Designing a minibinder against an archaeal inosine-5'-monophosphate dehydrogenase

A tyrosine stands out from one helix of the target, an archaeal inosine-5'-monophosphate dehydrogenase, beside a phenylalanine and near a stretch rich in lysines. A 63-residue minibinder is modelled against this site. All structures and effects of mutations here are computed, not measured.

Target: MSSKSLVRNYMTKEVISVKPDTLNEEVIKLMKETGHDGFPVINDDENIVGIVTAFDLLLKEWEDLVKDIMSTDVVIARQDMSINDASRVMFRQGISRLPVVGENGMLKGIITNTDMVRSHIERSTPTKVNYFKKTLEQLYGIKTSLKRMEVSTDDLRPTQDKVYADELQGRTYELKRGLAEPAIVVKTGNRWILVDGHHRAVAARNLGCNSIDSYVIDLKKDLELGMEKTADKSGIHTFDDIEIIDDAQHPLIAITESLKQTHDQNNKNASIHKPGTRKN

Starting binder: MLTEEERYKGSEKVILRIYYRRDGVDHVFEVRGWTDDIEYYQLYFASYMDPDDELLKVEVEEL

The predicted pose of the binder on its target:
């Protein structure tokens, strides 16, 4: 059923931008003040007309104005686009941040790779689990093992501070019908870290089930994960610490990644979409 | 709830590069981000892989 994970539900709404007639020296000052190395360019009607980066400033240092150096071939997302579609655009284009526009080209926000992962865009599949396992092995230079088993939710350390009510409805429906996909768990030291499947785990607990079907990746070493550090900072230790959000009233946590993207990272773009030029 | 500043306090900026092969062609997935999110980036990458793809290498560069 339509669990509507739309870009507008995950995007950061406050975006620092510049104008086409902004002086390039003012952009440099803004970069120093904010730590960002690029900004969307909007006109007086708040429509996106370009993107300006530190690289543009270096390439065309003789120019005075943003409009004379900016890129006008901007890849964008619409706010009513599904988060899965935005994720596909970002993956295909090799980009980590995507400006979000309304129906008339007006800048509404920005969405990032971190937003995509945190929204739980994909269900766990054997392929996903296998590649995640392989990336862990390569990153840490270790061997791991994989086992599918029921895991008590009381034994799991969650890593997300929020779950969404509409996603919980979907996971509850799946659990009741025996259609639920396994969660993904990383075992390291004596810790069992839930890395994917938070909505399914919360739904199972709400149904009075105290365990969930899981793919368990055993690292066979005691390694602290970044997700654990984030959970510690958020005060998340058990499922009772997780907040359930009704997305009709509450925007997602805005996570802004560095604006530093190099122009040479555009290594697999299929096509470039301009704002307002495509059929919706 | 964590603000962006609180979330990344004590974390290092990194570039994660994951090299893979698809239909005989080599590709790289690259993310500028933070060490505290590195498993999220790995999960994100994994969600787009096909069974016949081949993982080649994972690199992390500190910024």
């Amino acid at each position: 059923m339509s669990s509507k994970s739309l870009v507008r539900n995950y995007m950061t709404k406050e975006v620092i931008s510049v104008k086409p007639d902004t002086l390039n020296e003012e952009v440099i000052k803004l970069m120093k003040e904010t730590g960002h190395d690029g900004f969307p360019v909007i006109n007086d009607d708040e429509n996106i007309v370009g993107i300006v980066t530190a690289f543009d400033l270096l390439l065309k240092e003789w120019e005075d104005l943003v409009k004379d150096i900016m890129s006008t071939d901007v890849v964008i997302a619409r706010q009513d686009m599904s988060i899965n579609d935005a994720s596909r655009v970002m993956f295909r284009q090799g980009i980590s941040r995507l400006p979000v526009v309304g129906e008339n080209g007006m800048l509404k926000g920005i969405i990032t790779n971190t937003d995509m992962v945190r929204s739980h865009i994909e269900r766990s599949t054997p392929t996903k689990v296998n590649y995640f396992k392989k990336t862990l092995e390569q990153l840490y230079g270790i061997k791991t093992s994989l086992k599918r088993m029921e895991v008590s939710t009381d034994d799991l350390r969650p890593t997300q501070d929020k779950v969404y009510a509409d996603e919980l409805q979907g996971r509850t429906y799946e659990l009741k019908r025996g259609l639920a996909e396994p969660a993904i768990v990383v075992k390291t030291g004596n810790r069992w870290i839930l890395v994917d499947g938070h909505h399914r785990a919360v739904a199972a607990r709400n149904l009075g089930c105290n365990s969930i079907d899981s793919y368990v990746i055993d690292l066979k070493k005691d390694l602290e994960l970044g997700m654990e550090k984030t959970a510690d900072k958020s005060g998340i230790h058990t499922f009772d610490d997780i907040e359930i959000i009704d997305d009709a009233q509450h925007p997602l946590i805005a996570i802004t990644e560095s604006l530093k993207q190099t122009h040479d990272q555009n290594n697999k773009n299929a096509s470039i979409h301009k704002p307002g030029t495509r059929k919706n | 709830m964590l603000t962006e500043e609180e979330r990344y306090k004590g974390s290092e900026k990194v570039i994660l590069r994951i090299y893979y092969r698809r239909d005989g062609v080599d590709h790289v997935f690259e993310v500028r981000g933070w060490t505290d999110d590195i498993e999220y980036y790995q999960l994100y990458f994994a969600s787009y892989m096909d069974p016949d793809d081949e993982l080649l290498k994972v690199e992390v560069e500190e910024l």

Each design is built from and compared with the incumbent, the best binder so far. Mutated residues belong to the binder, and the residues they contact belong to the target.

Design 1 carries L2H, E6Y and E39Y. L2 packs on K233 and S234, E6 grazes K233, and E39 hydrogen-bonds to Y140 and the backbone of G226 and M227. True or false: predicted binding weakens.

Result: True, by a large margin. Y6 gains a hydrogen bond to T230, but H2 loses contact, Y39 merely packs on G226 and M227, and the binder shifts. Losing the glutamate's hydrogen bonds is a plausible cause.

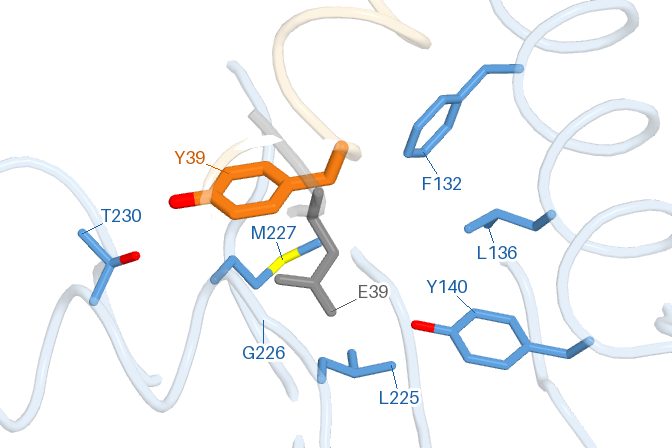
E39Y near target Y140, G226 and M227, with the old side chain gray, the new one orange and target residues blue. Throughout, dashed lines are the polar contacts of just the one model drawn; the discussion ignores those that don't recur across predictions.

Design 2 carries V28N and Y40W. V28 has no steady contact, while Y40 packs on V117 and M227 and hydrogen-bonds to the T159 backbone. Is this a predicted help, a hindrance or neither?

Result: Neither, really, so the incumbent stays. N28 remains off the interface, and W40 packs on T159 and M227 in a shifted pose. The tyrosine's hydrogen bond seems dispensable.

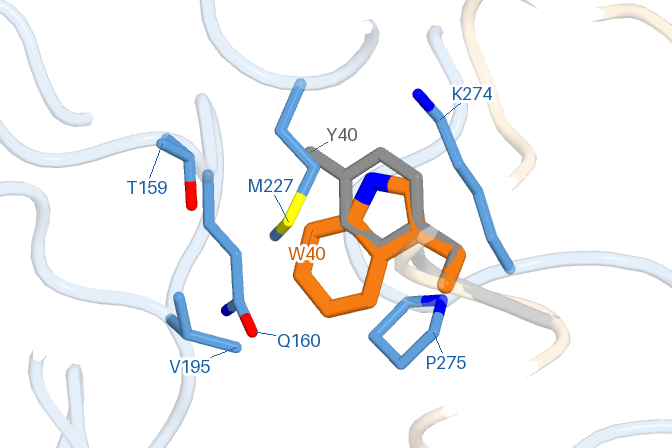
Y40W near target T159 and M227, with the old binder laid onto the new pose.

Design 3 carries R32N and D50E. Strand residue R32 has no steady contact, and loop residue D50 makes a backbone hydrogen bond to Y131. Does predicted binding stay intact?

Result: Yes, and it improves, so both mutations carry forward. N32 makes no steady contact and E50 only brushes T127 and Y131, leaving the gain unexplained.

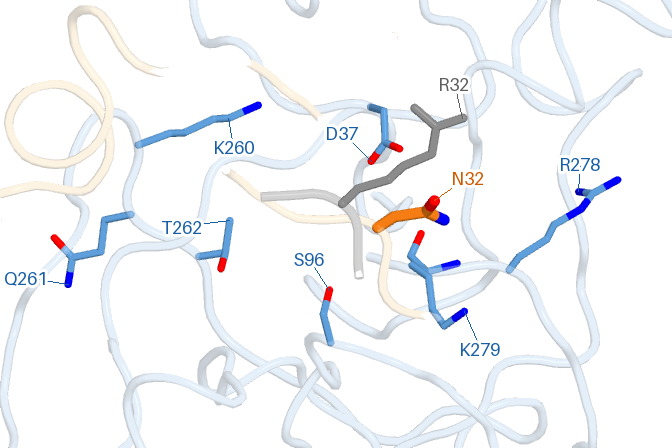
R32N with target S96, Q261 and T262.

Design 4 carries E30P and E39K. E30 lies in a strand off the interface, while E39 hydrogen-bonds to Y140, G226 and M227. Is this likely to hurt the interaction?

Result: Yes, the predicted loss is large, and no reliable pose emerges. Lysine cannot accept hydrogen bonds as glutamate does, but proline may also disrupt the strand.

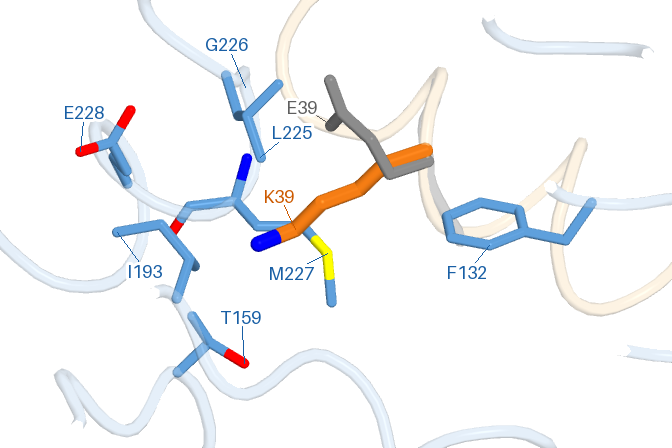
E39K near target G226 and M227, with the variant laid onto the earlier pose.

Design 5 carries L2P and R7Q. L2 rests on K233 and S234, while R7 packs on T230, makes a backbone hydrogen bond to K233 and sits near positively charged R118. True or false: predicted binding weakens.

Result: True. P2 loses contact and Q7 barely reaches K233. Loosening the binder's N-terminal hold probably outweighs any relief of charge repulsion.

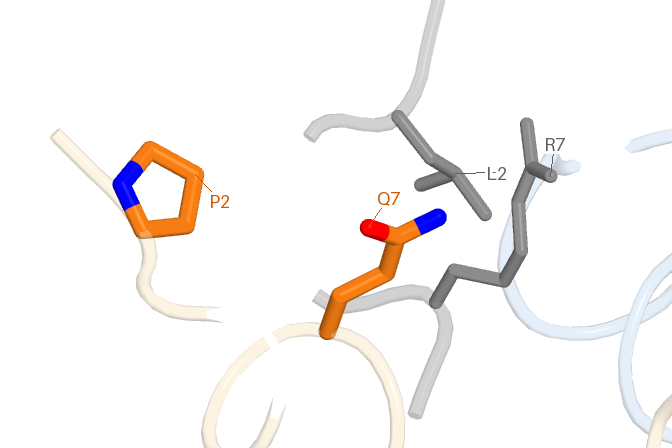
L2P and R7Q, with the old binder laid onto the new pose and no target residue close enough to draw.

Design 6 carries Y44S, A46M and S47W, all in the binder's second helix. Y44 hydrogen-bonds to the S87 backbone and packs on F91, A46 nestles against K128, Y131 and F132, and S47 touches K128. What is the predicted verdict: help, hindrance or neither?

Result: A large hindrance. S44 loses contact, M46 trades Y131 for I184, W47 makes a backbone hydrogen bond to K128, and the binder shifts. Both the lost ring and the added bulk could contribute.

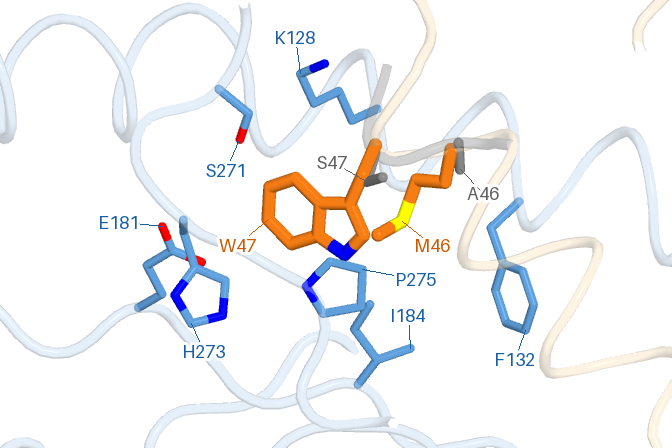
A46M and S47W near target K128, F132 and I184, with the old binder laid onto the new pose.

Design 7 carries F29L and E50L. F29 packs on F91, and E50 brushes T127 and Y131. Is predicted binding preserved?

Result: No, it is impaired. L50 makes a backbone hydrogen bond to Y131, but L29 loses F91 and the pose moves. Lost aromatic packing, or a greasy residue replacing a charged one in the loop, may be responsible.

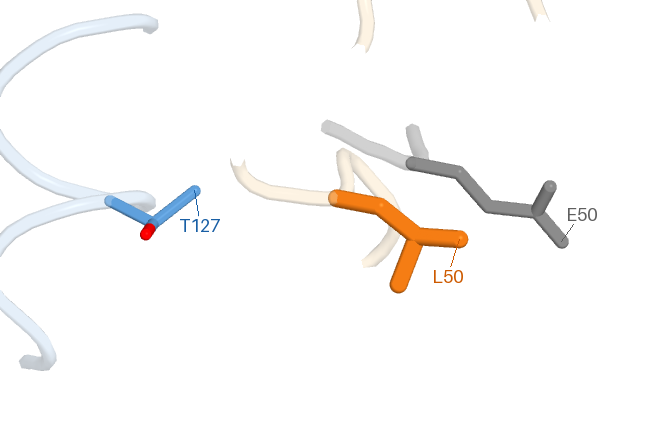
E50L beside target T127.

Design 8 carries Q42L alone. Q42, in the second helix, packs on F132 and T135 and hydrogen-bonds to the T135 backbone. Should this be expected to hurt the interaction?

Result: No, it is predicted to help, and it joins the incumbent. L42 keeps that packing and adds L136, while binder I38 regains contact with L139. This largely hydrophobic patch apparently suits leucine better than a polar amide.

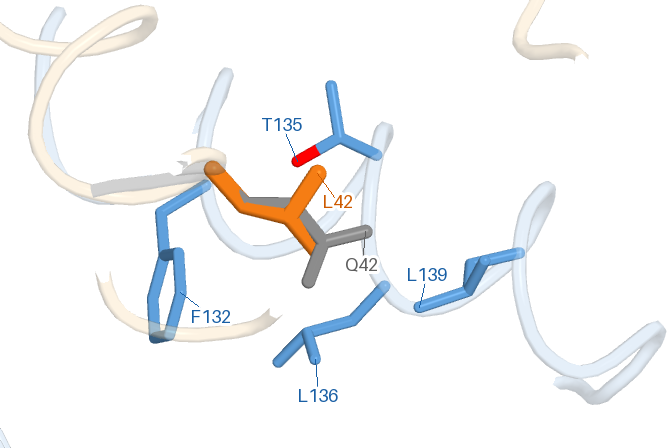
Q42L among target F132, T135, L136 and L139, with the old binder laid onto the new pose.

Design 9 carries R7Y and D53L. R7 contacts T230 and K233, and loop residue D53 makes a backbone hydrogen bond to Y131. True or false: predicted binding weakens.

Result: True, and greatly. L53 keeps the bond and packs on Y131, but Y7 only grazes K233. The binder shifts, and its L55 leaves Y131. As with R7Q, a weaker N-terminal hold may contribute.

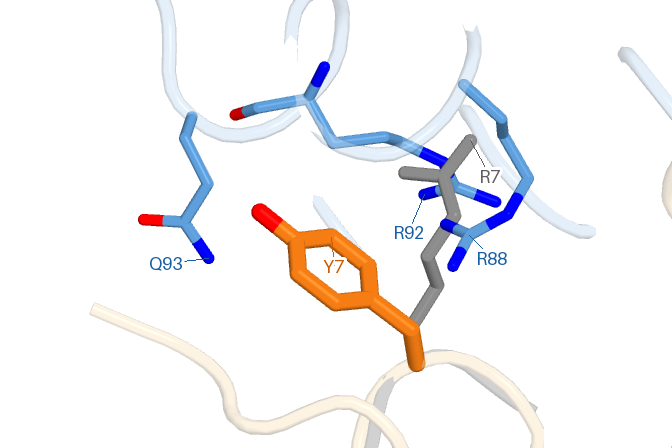
R7Y with target R88, R92 and Q93, the old binder laid onto the new pose.

Design 10 carries only A46S. A46 sits against K128, Y131 and F132. Is it predicted to help, hinder or do neither?

Result: Neither, and it is not kept. S46 retains those contacts and hydrogen-bonds to the F132 backbone, while binder I18 leaves T135 as the pose shifts. Serine seems small enough to fit, with gains and losses cancelling.

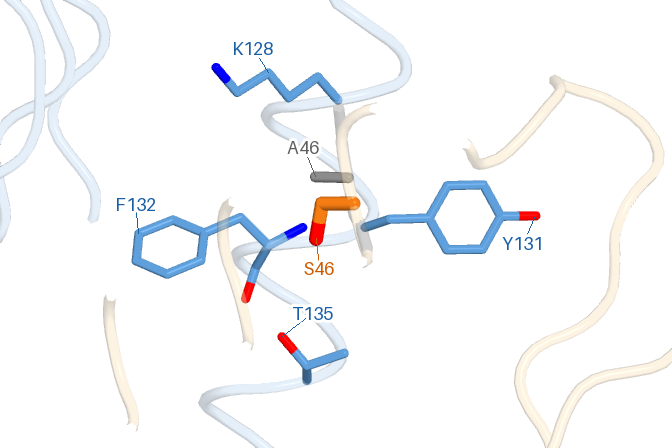
A46S among target K128, Y131 and F132.

Design 11 carries K9F, Y44H and A46M. K9 makes a backbone hydrogen bond to K233, Y44 contacts S87, F91 and H120, and A46 touches K128, Y131 and F132. Does predicted binding survive intact?

Result: No, it falls sharply. F9 keeps the backbone bond, but H44 loses contact and M46 again swaps Y131 for I184. Positions 44 and 46 change together here and in design 6, so neither can be blamed alone.

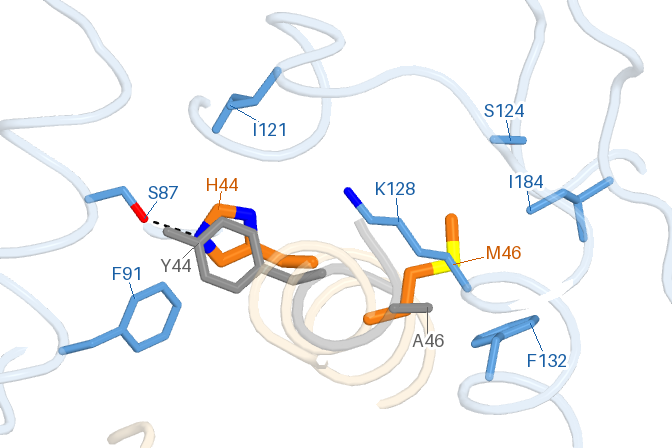
A46M and Y44H near target S87, F91, K128 and F132.

Design 12 carries K9E and A46S. K9 bonds to K233 through the backbone, and A46 lies against K128, Y131 and F132. Is the interaction likely to suffer?

Result: No, it is predicted to stay about the same, and the incumbent stands. S46 again bonds to F132, and E9 keeps the K233 bond. A backbone contact presumably depends little on side-chain charge.

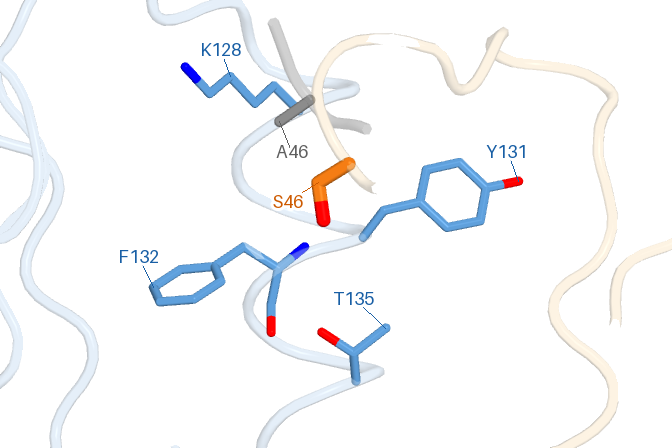
A46S beside target Y131, F132 and T135.

Design 13 carries D53P and E54A. D53 makes a backbone hydrogen bond to Y131, which E54 barely reaches. True or false: predicted binding weakens.

Result: True, by a wide margin. P53 packs on Y131 without the bond, and A54 still just grazes it. Proline lacks a backbone NH, but D53L kept the bond in another poor design, so the aspartate itself may matter.

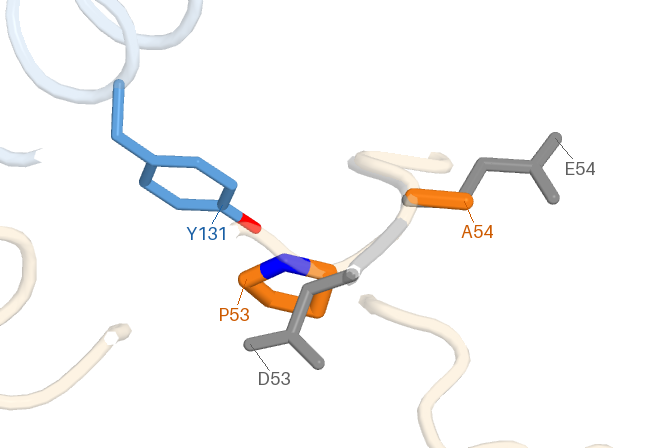
D53P and E54A beside target Y131, with the old binder laid onto the new pose.

Design 14 carries L2Y, E5L and L43A. L2 packs on K233 and S234, E5 has no steady contact, and L43 reaches F132, V195 and D196. Is the prediction a help, a hindrance or neither?

Result: A major hindrance. Y2 and L5 make no steady contact, A43 reaches only F132, and binder R7 loses its bond to K233. Reduced packing at both leucine positions probably contributes.

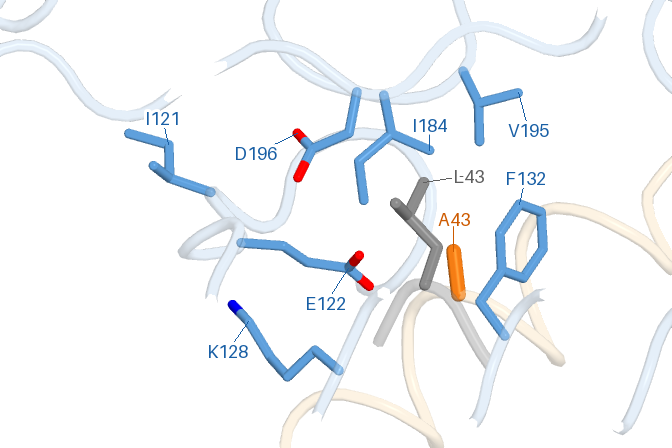
L43A near target F132, V195 and D196.

Design 15 carries I38L, Y40E and A46S. I38 packs on L139, Y40 on F91 and V117, and A46 on K128, Y131 and F132. Does predicted binding hold up?

Result: Yes, and it improves, so all three are kept. In a shifted pose, L38 stays on L139, E40 packs on M227 and S46 bonds to the F132 backbone. Since A46S alone is neutral, the gain probably involves the other mutations, though the contacts do not show how.

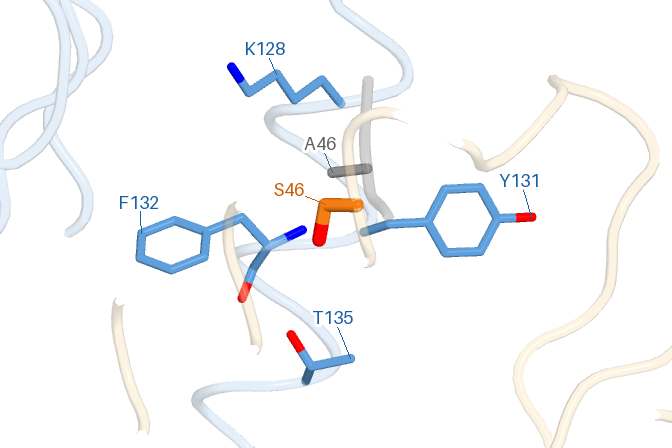
A46S against target K128, Y131 and F132.

Design 15 is the best overall, with a confidently modelled interface and far better predicted binding than the start. It carries R32N, I38L, Y40E, Q42L, A46S and D50E.

Final binder: MLTEEERYKGSEKVILRIYYRRDGVDHVFEVNGWTDDLEEYLLYFSSYMEPDDELLKVEVEEL

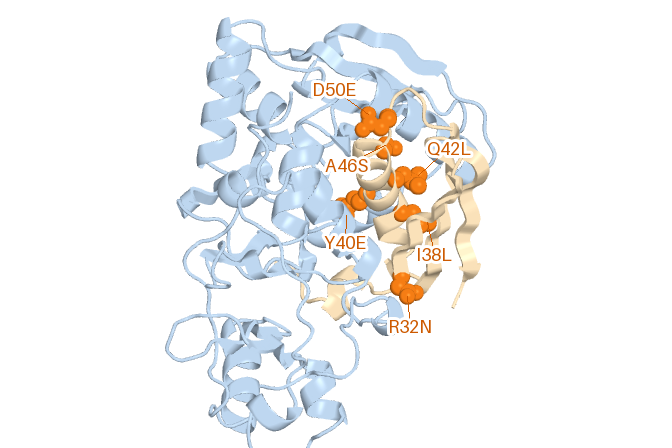
The final complex, with the target pale blue, the binder pale orange and side chains that differ from the start as orange spheres.

The predictions favor a binder helix that lays hydrophobic side chains along target F132, T135, L136 and L139. Leucine at binder position 42 has the clearest support, flanked by leucines at 38 and 43. They also favor glutamate at 39 for hydrogen bonds to target Y140, G226 and M227, tyrosine at 44, and alanine or serine at 46, against target Y131 and F132. Outside that helix, binder L2 and R7 hold target K233, and binder D53 and L55 engage target Y131. Binder positions 9 and 40 appear more tolerant.

Judging from designs with several mutations at once, the changes to avoid are replacing binder L2, R7, E39 or D53, shrinking F29, L43 or Y44, adding bulk at 46, and putting proline into a strand or a hydrogen-bonding loop.